Designing a minibinder against a Clostridioides difficile DUF3841 protein

The site on this DUF3841 domain-containing protein from Clostridioides difficile mixes aromatic and aliphatic side chains with acidic ones. A binder must cover the greasy surface while leaving the carboxylates either water or a polar partner. Here a helical minibinder of 75 residues takes on that problem. All structures and binding changes described are computed, and none is confirmed by measurement.

Target sequence: MKFYTIQTLEFWNNNKNNKYLSNDYSFILEDFDIPYKWMYSQMTNRIYEFDDSMIWVWTKRPDLRCSGYLEKGKKGVLLEIEISEDNVLLSEFDLWHLPLMDIAVELYEDEQIEKKVSWERIFDLELCSKLNEVNIEDLTLQGVTSKVPPNLTLIHISEPTRRTPVLYTDFSLK

Starting binder: REELADRLIKEMKERFREEMLPSALGYGVSEERRAIMAEAVQEFKRLAPDLKGSAEKLAAFKEILARVKEERERQ

In silico complex, binder last:
């Protein structure tokens, strides 16, 4: 199945010759350590054990012309990944932000649920489909995976200036 | 009656996603944006125990983040 990841150009250049892509979590806020460790444990429990970092992927090709994917002035790359969907832990993107801020994913105002148990709801895509009132295919889904070889299809390189997007290199690997 | 999760999804989509996305996914985040987020999260952690529910907590965090961002942009 095709997935998409956004990385900084610096990260890509430093990691494209490795056996697997890894993510440098050193720039992640210390305050997010707990939810990231929780996501790591969910990936390990649900998919497979691994000792590499998690790689974030999208199910739909992101449009890098939209704001928010990369900091202004940061060069980035958009990569296409061909991996088994059985190796990706998918979650509803907006709801993921509740674990990040240590907020329970509550469905009802009178609901009694342990906070970390409620976080697992972000993986229940049928529930998320009902809450968003869309089909599962139309959800804003992201996922975590690991053991991604760096021989990916480079789709696009974003320009670090405020100019219009420059030519991207499309390596069509069949 | 509207479910609480439906309200949370609406709250997240009201431009909050753009403020969080680089920090949430660990992409190349500027030191200024890291500092804004770190200050907002620390203030939220102090306030959160006094708040009753998830919607109230989310609304409070959005308010804190907006205020911290505005204060640092003036400096």
């Amino acid at each position: 199945m095709k997935f998409y990841t956004i990385q900084t150009l610096e990260f890509w250049n430093n990691n494209k010759n490795n056996k697997y892509l890894s993510n440098d979590y050193s720039f992640i806020l210390e305050d997010f350590d707990i939810p990231y460790k929780w996501m790591y444990s969910q990936m390990t429990n649900r998919i497979y054990e691994f000792d590499d970092s998690m790689i974030w992927v999208w199910t739909k090709r992101p449009d890098l012309r939209c704001s928010g994917y990369l900091e202004k002035g940061k060069k980035g790359v958009l990569l296409e990944i061909e991996i088994s969907e059985d190796n990706v832990l998918l979650s509803e993107f907006d709801l993921w932000h509740l674990p990040l801020m240590d907020i329970a994913v509550e469905l009802y105002e009178d609901e009694q649920i342990e906070k970390k148990v409620s976080w697992e709801r972000i993986f229940d895509l049928e529930l998320c489909s009902k809450l968003n009132e869309v089909n599962i295919e139309d959800l804003t889904l992201q996922g975590v995976t690991s053991k991604v070889p760096p021989n990916l299809t480079l789709i696009h390189i974003s320009e670090p200036t405020r100019r219009t997007p420059v030519l991207y290199t499309d390596f069509s690997l069949k | 009656r509207e479910e609480l999760a439906d309200r949370l999804i609406k709250e997240m989509k009201e431009r909050f996603r753009e403020e969080m996305l680089p920090s949430a996914l660990g992409y190349g985040v500027s030191e200024e944006r890291r500092a804004i987020m770190a200050e907002a999260v620390q203030e939220f952690k102090r306030l959160a125990p006094d708040l009753k529910g998830s919607a109230e907590k989310l609304a409070a965090f959005k308010e804190i983040l907006a205020r911290v961002k505005e204060e640092r942009e003036r400096q």

Each round makes one or more swaps in the binder and compares the variant with the incumbent, the best design so far.

Round 1. Leu4→Val, Ile9→Val, Tyr27→Phe and Phe44→Val give a large predicted loss. The valines reach less far: position 4 loses the target's Glu106 and Leu107, position 9 loses Leu131, and position 44 leaves Met101 and Ile103. The binder's new Phe27 adds packing on target Trp58. Reduced burial probably outweighs that addition, though no single swap can be blamed.

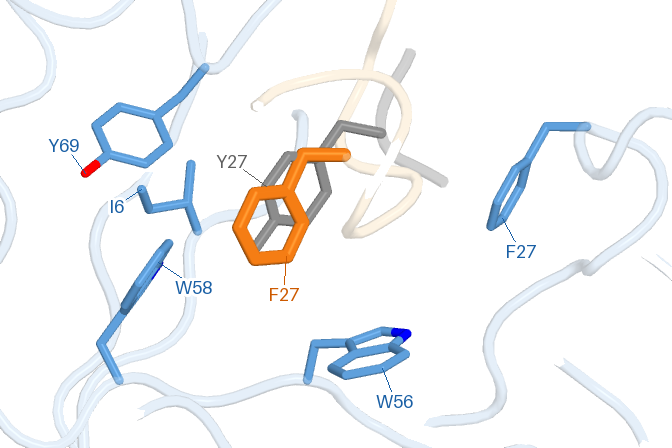
Tyr27→Phe near target Ile6, Trp58 and Tyr69, with the old side chain gray, the new one orange and target residues blue. Throughout, dashed lines are the polar contacts of just the one model drawn; some don't hold up in repeat predictions, and the text doesn't count them.

Round 2. With Leu4→Val, Phe16→Leu, Ser54→Gly and Leu58→Tyr, the design is predicted to bind far worse. No reliable complex emerges, so causes must be inferred from the old contacts. Glycine lacks the hydroxyl that binder Ser54 offers to the target's Ala104 backbone and Glu106, and leucine may not replace the ring of Phe16 against target Met101.

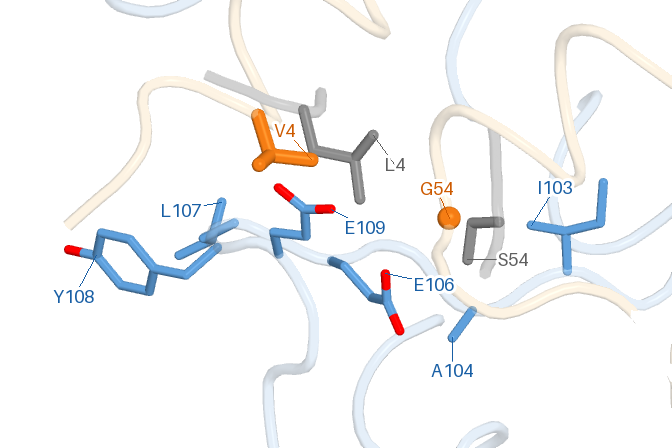
Leu4→Val and Ser54→Gly beside target Ala104, Glu106, Leu107 and Tyr108.

Round 3. Leu25→Gln leaves predicted binding about the same, and the incumbent stays. Leucine lies against the target's Trp56, Trp58 and Phe93. Glutamine keeps only Trp56 of these but hydrogen-bonds to target Gln142, apparently a fair exchange for the lost packing.

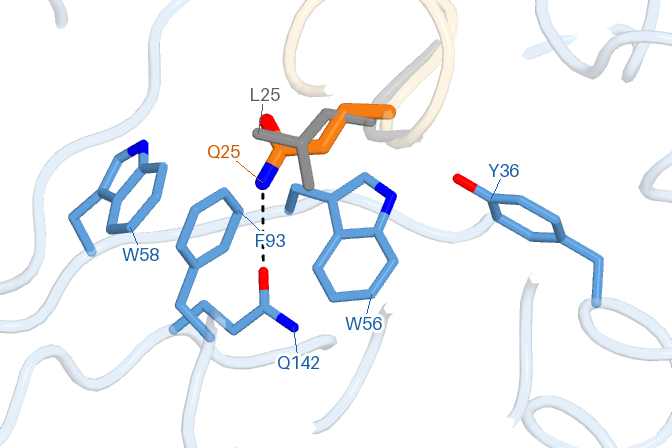
Leu25→Gln among target Trp56, Trp58, Phe93 and Gln142.

Round 4. Ala38→Ser has a neutral predicted effect and is not kept. Alanine only grazes the target's Leu29 and Asp31, whereas serine hydrogen-bonds to Asp31. Binder Lys45 meanwhile loses its salt bridge to that carboxylate, so one polar partner may simply replace another.

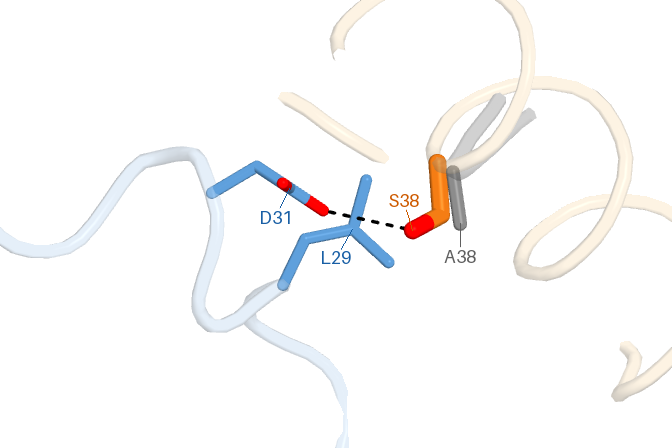
Ala38→Ser beside target Leu29 and Asp31.

Round 5. For Glu3→Gln, Leu25→Phe, Lys45→Glu and Leu58→Lys, the predicted effect is strongly negative. The binder's placement becomes uncertain. Glu45 would face its former salt-bridge partner, target Asp31, with a like charge, and Lys58 would bring a charge near target Leu98 and Ile103. Either could contribute.

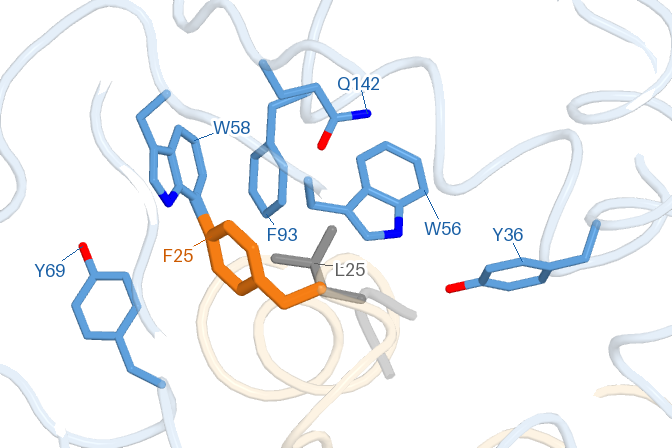
Leu25→Phe near target Trp56, Trp58 and Phe93.

Round 6. Glu3→Ala, Leu21→Lys, Leu25→Phe and Gln42→Phe are predicted to bind much worse, with no dependable binding geometry. Lysine puts a charge where leucine meets the target's Trp58, Tyr69 and Phe93, and Phe42 cannot retain the hydrogen bond to target Asp31. Leu25→Phe recurs from round 5, but its own effect is not isolated.

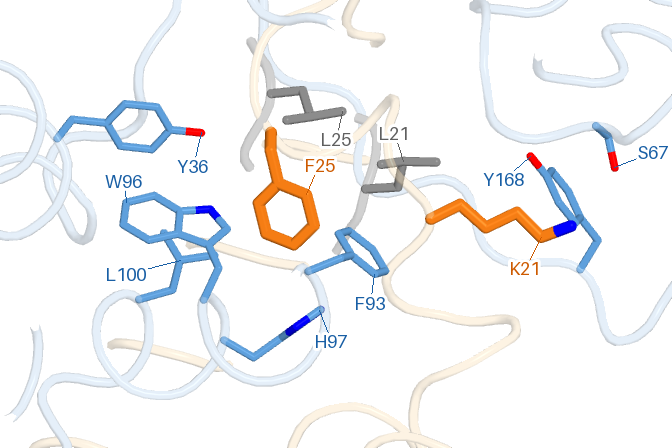
Leu25→Phe and Leu21→Lys with target Tyr36, Phe93, Trp96 and His97.

Round 7. Tyr27→Ile brings no clear predicted change, so tyrosine remains. Isoleucine keeps the contact with target Ile6 and gives up Tyr69. This binder loop position evidently can do without an aromatic ring.

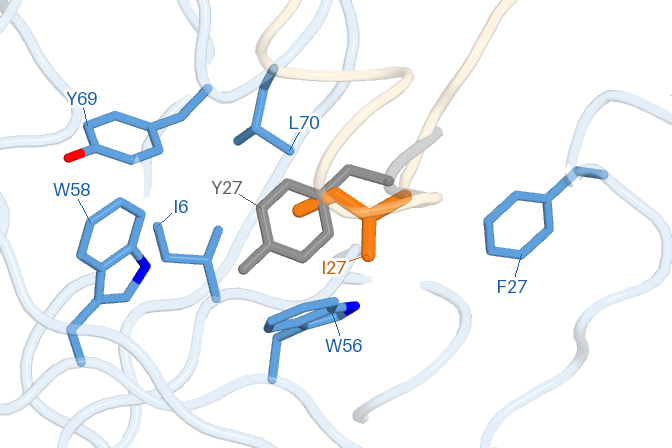
Tyr27→Ile near target Ile6 and Tyr69.

Round 8. Leu4→Phe, Ala24→Gly, Arg33→Tyr and Arg34→Asn produce a large predicted loss. The complex cannot be modelled with confidence. The swaps remove one arginine that pairs with target Glu71 and another that hydrogen-bonds to the backbone of target Phe27, while glycine may loosen the binder's second helix. Their shares cannot be separated.

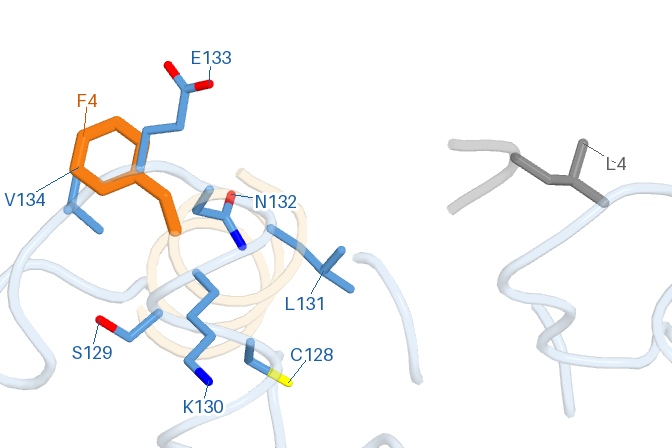
Leu4→Phe, with the variant laid onto the earlier design's pose, near target Lys130, Leu131 and Asn132.

Round 9. Phe44→Arg is predicted to bind far worse. The original ring rests on the target's Met101 and Ile103, and with arginine no convincing complex forms. This single swap suggests that the patch needs hydrophobic cover and cannot repay the cost of stripping water from a charged group.

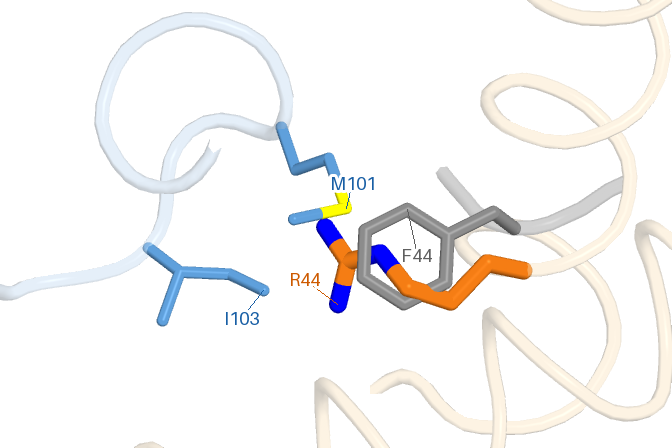
Phe44→Arg beside target Met101 and Ile103.

Round 10. The predicted effect of Leu4→Arg, Arg7→Asn, Arg17→Asn and Phe44→Tyr is negative. Arg4 gains a salt bridge to target Glu106, but the asparagines lose steady contact, including the bridges to target Glu109 and Asp94. Tyr44 only brushes target Met101 and Ile103. The new ion pair seems insufficient to offset these losses.

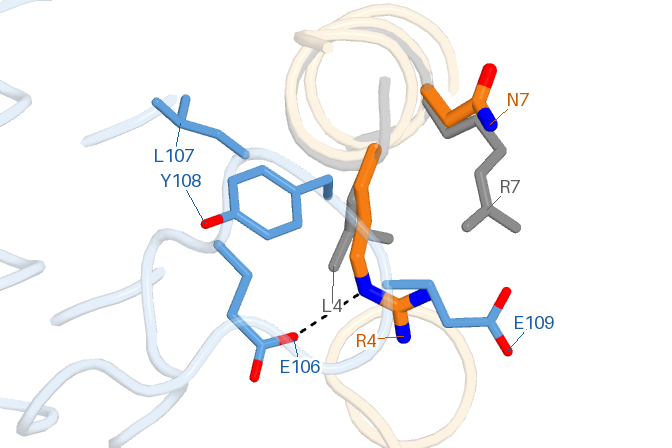
Leu4→Arg and Arg7→Asn near target Glu106, Tyr108 and Glu109.

Round 11. Ser23→Glu, Ala24→Val, Ser30→Lys and Phe44→Lys lead to a large predicted loss, and the binder finds no well-defined position. Lys44 repeats the charge introduced in round 9, a plausible cause. Valine may also crowd the spot where the backbone of binder Ala24 bonds to target Tyr36.

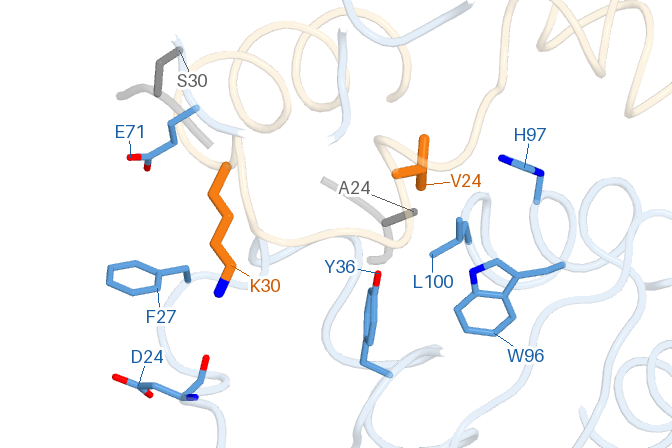
Ala24→Val and Ser30→Lys with target Phe27, Tyr36 and Glu71.

Round 12. Leu58→Val gives a predicted gain and becomes the incumbent. Leucine makes only glancing contact with the target's Leu98, Met101 and Ile103, and valine just skims Leu98 and Ile103. Elsewhere, the backbone hydrogen bond to target Leu107 passes from binder Leu4 to Ala5. The smaller side chain may let the helices settle differently, but the contacts do not explain the gain.

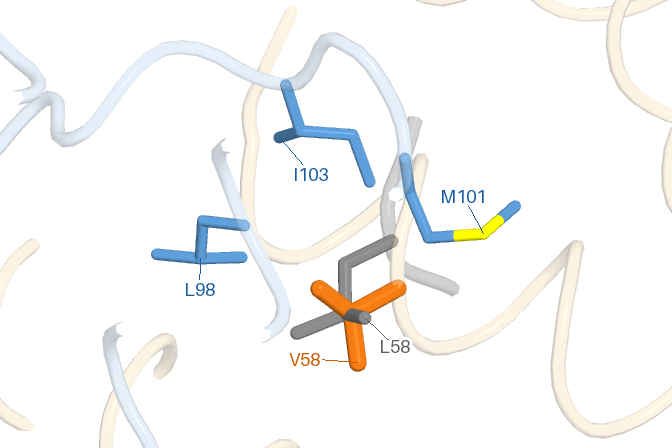
Leu58→Val near target Leu98, Met101 and Ile103.

Round 13. Arg15→Asp, Tyr27→Arg, Gly28→Pro and Lys57→Gln are predicted to bind about as well as the incumbent, which stays. Arg27 trades packing on target Ile6 and Leu70 for a hydrogen bond to the Tyr69 backbone, and Pro28 rests on target Phe27. Gln57 still contacts target Ile103, and position 15 has no lasting contact either way. Small effects may be cancelling.

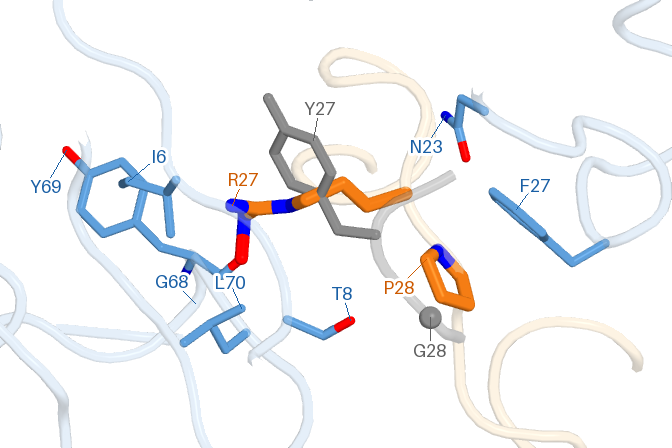
Tyr27→Arg and Gly28→Pro near target Ile6, Phe27, Tyr69 and Leu70.

Round 14. Tyr27→Gln is predicted to bind worse. Glutamine leaves the target's Ile6 and Leu70, hydrogen-bonding instead to Gln7 and Asn23 and packing on Phe11 and Phe27. Polarity alone is an unlikely explanation, given the arginine in round 13. The cost may lie in this repositioning, which coincides with binder Phe44 losing target Met101.

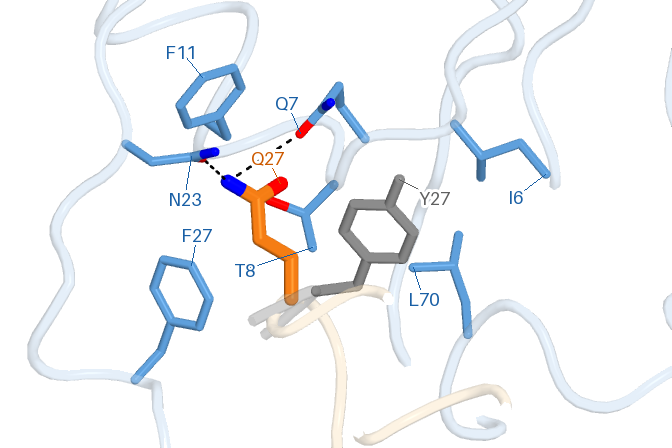
Tyr27→Gln among target Ile6, Gln7, Phe11, Asn23 and Phe27.

Round 15. Leu21→Arg has a strongly negative predicted effect. Leucine fits against the target's Gly68, Tyr69 and Phe93, whereas the arginine variant has no trustworthy bound structure. Together with the lysine in round 6, this suggests that the largely nonpolar recess rejects a long, charged side chain.

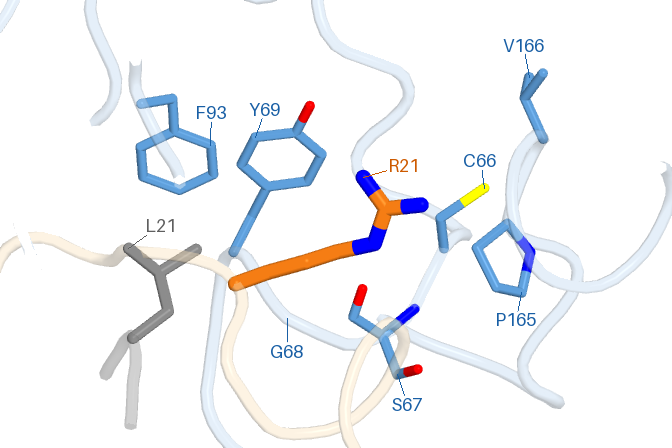
Leu21→Arg, with the variant laid onto the earlier design's pose, near target Gly68, Tyr69 and Phe93.

Round 16. Leu8→Gln results in a predicted loss. Leucine packs on target Leu98, but glutamine makes no stable contact, and binder Ala5 loses its backbone bond to target Leu107. Unlike in round 3, the amide finds no partner to compensate for the lost packing.

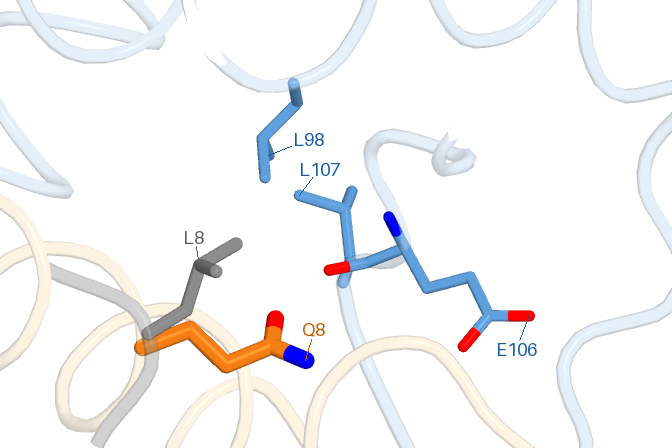
Leu8→Gln near target Leu98, Glu106 and Leu107.

Round 17. With Ile9→Leu, Met12→Leu, Arg17→Thr and Arg33→Asn, the design is predicted to bind better and becomes the incumbent. Both leucines add packing on target Leu95. Thr17 keeps target Phe93, adds His97 and hydrogen-bonds to Asp94, which also gains a salt bridge from binder Lys13. Asn33 adds a hydrogen bond to target Glu71. Closer hydrophobic fit and short polar partners plausibly help, but the credit belongs to the set.

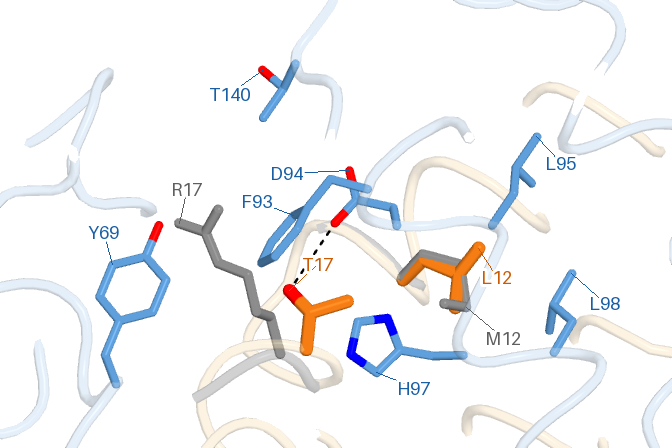
Arg17→Thr and Met12→Leu near target Phe93, Asp94, Leu95, His97 and Leu98.

The round 17 design is the best overall, carrying those four swaps plus Leu58→Val. It is predicted to bind far better than the start, with a confidently modelled interface.

Final binder: REELADRLLKELKERFTEEMLPSALGYGVSEENRAIMAEAVQEFKRLAPDLKGSAEKVAAFKEILARVKEERERQ

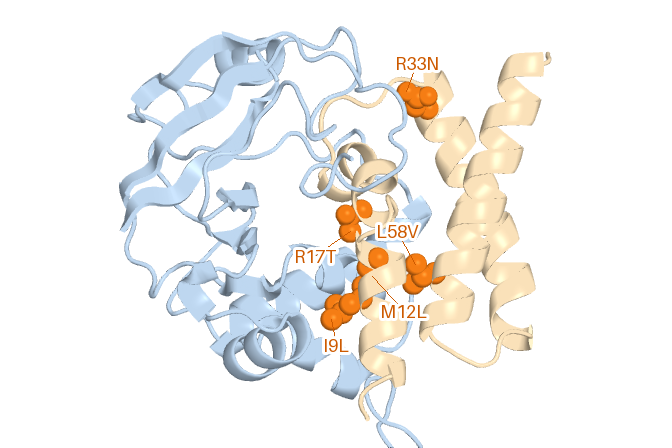
The final complex, with the target pale blue, the binder pale orange and side chains that differ from the start as orange spheres.

For this target, the predictions favor hydrophobic anchors: binder Phe44 on target Met101 and Ile103, binder Leu21 on target Tyr69 and Phe93, and binder Leu8 on target Leu98. Single swaps support each of these. They also favor valine over leucine at binder position 58 and, as a group, leucines at 9 and 12 against target Leu95 with Thr17 and Asn33 bonding to target Asp94 and Glu71. Binder Lys45 and Ser54 supply polar partners for target Asp31 and Glu106, although neither is tested alone.

Binder positions 25 and 38 accept glutamine and serine, and 27 accepts isoleucine, but none of these brings a predicted gain. The predictions argue against positive charge at binder positions 21 and 44 and glutamine at 8 or 27, and against assuming that a new hydrogen bond will pay for lost packing.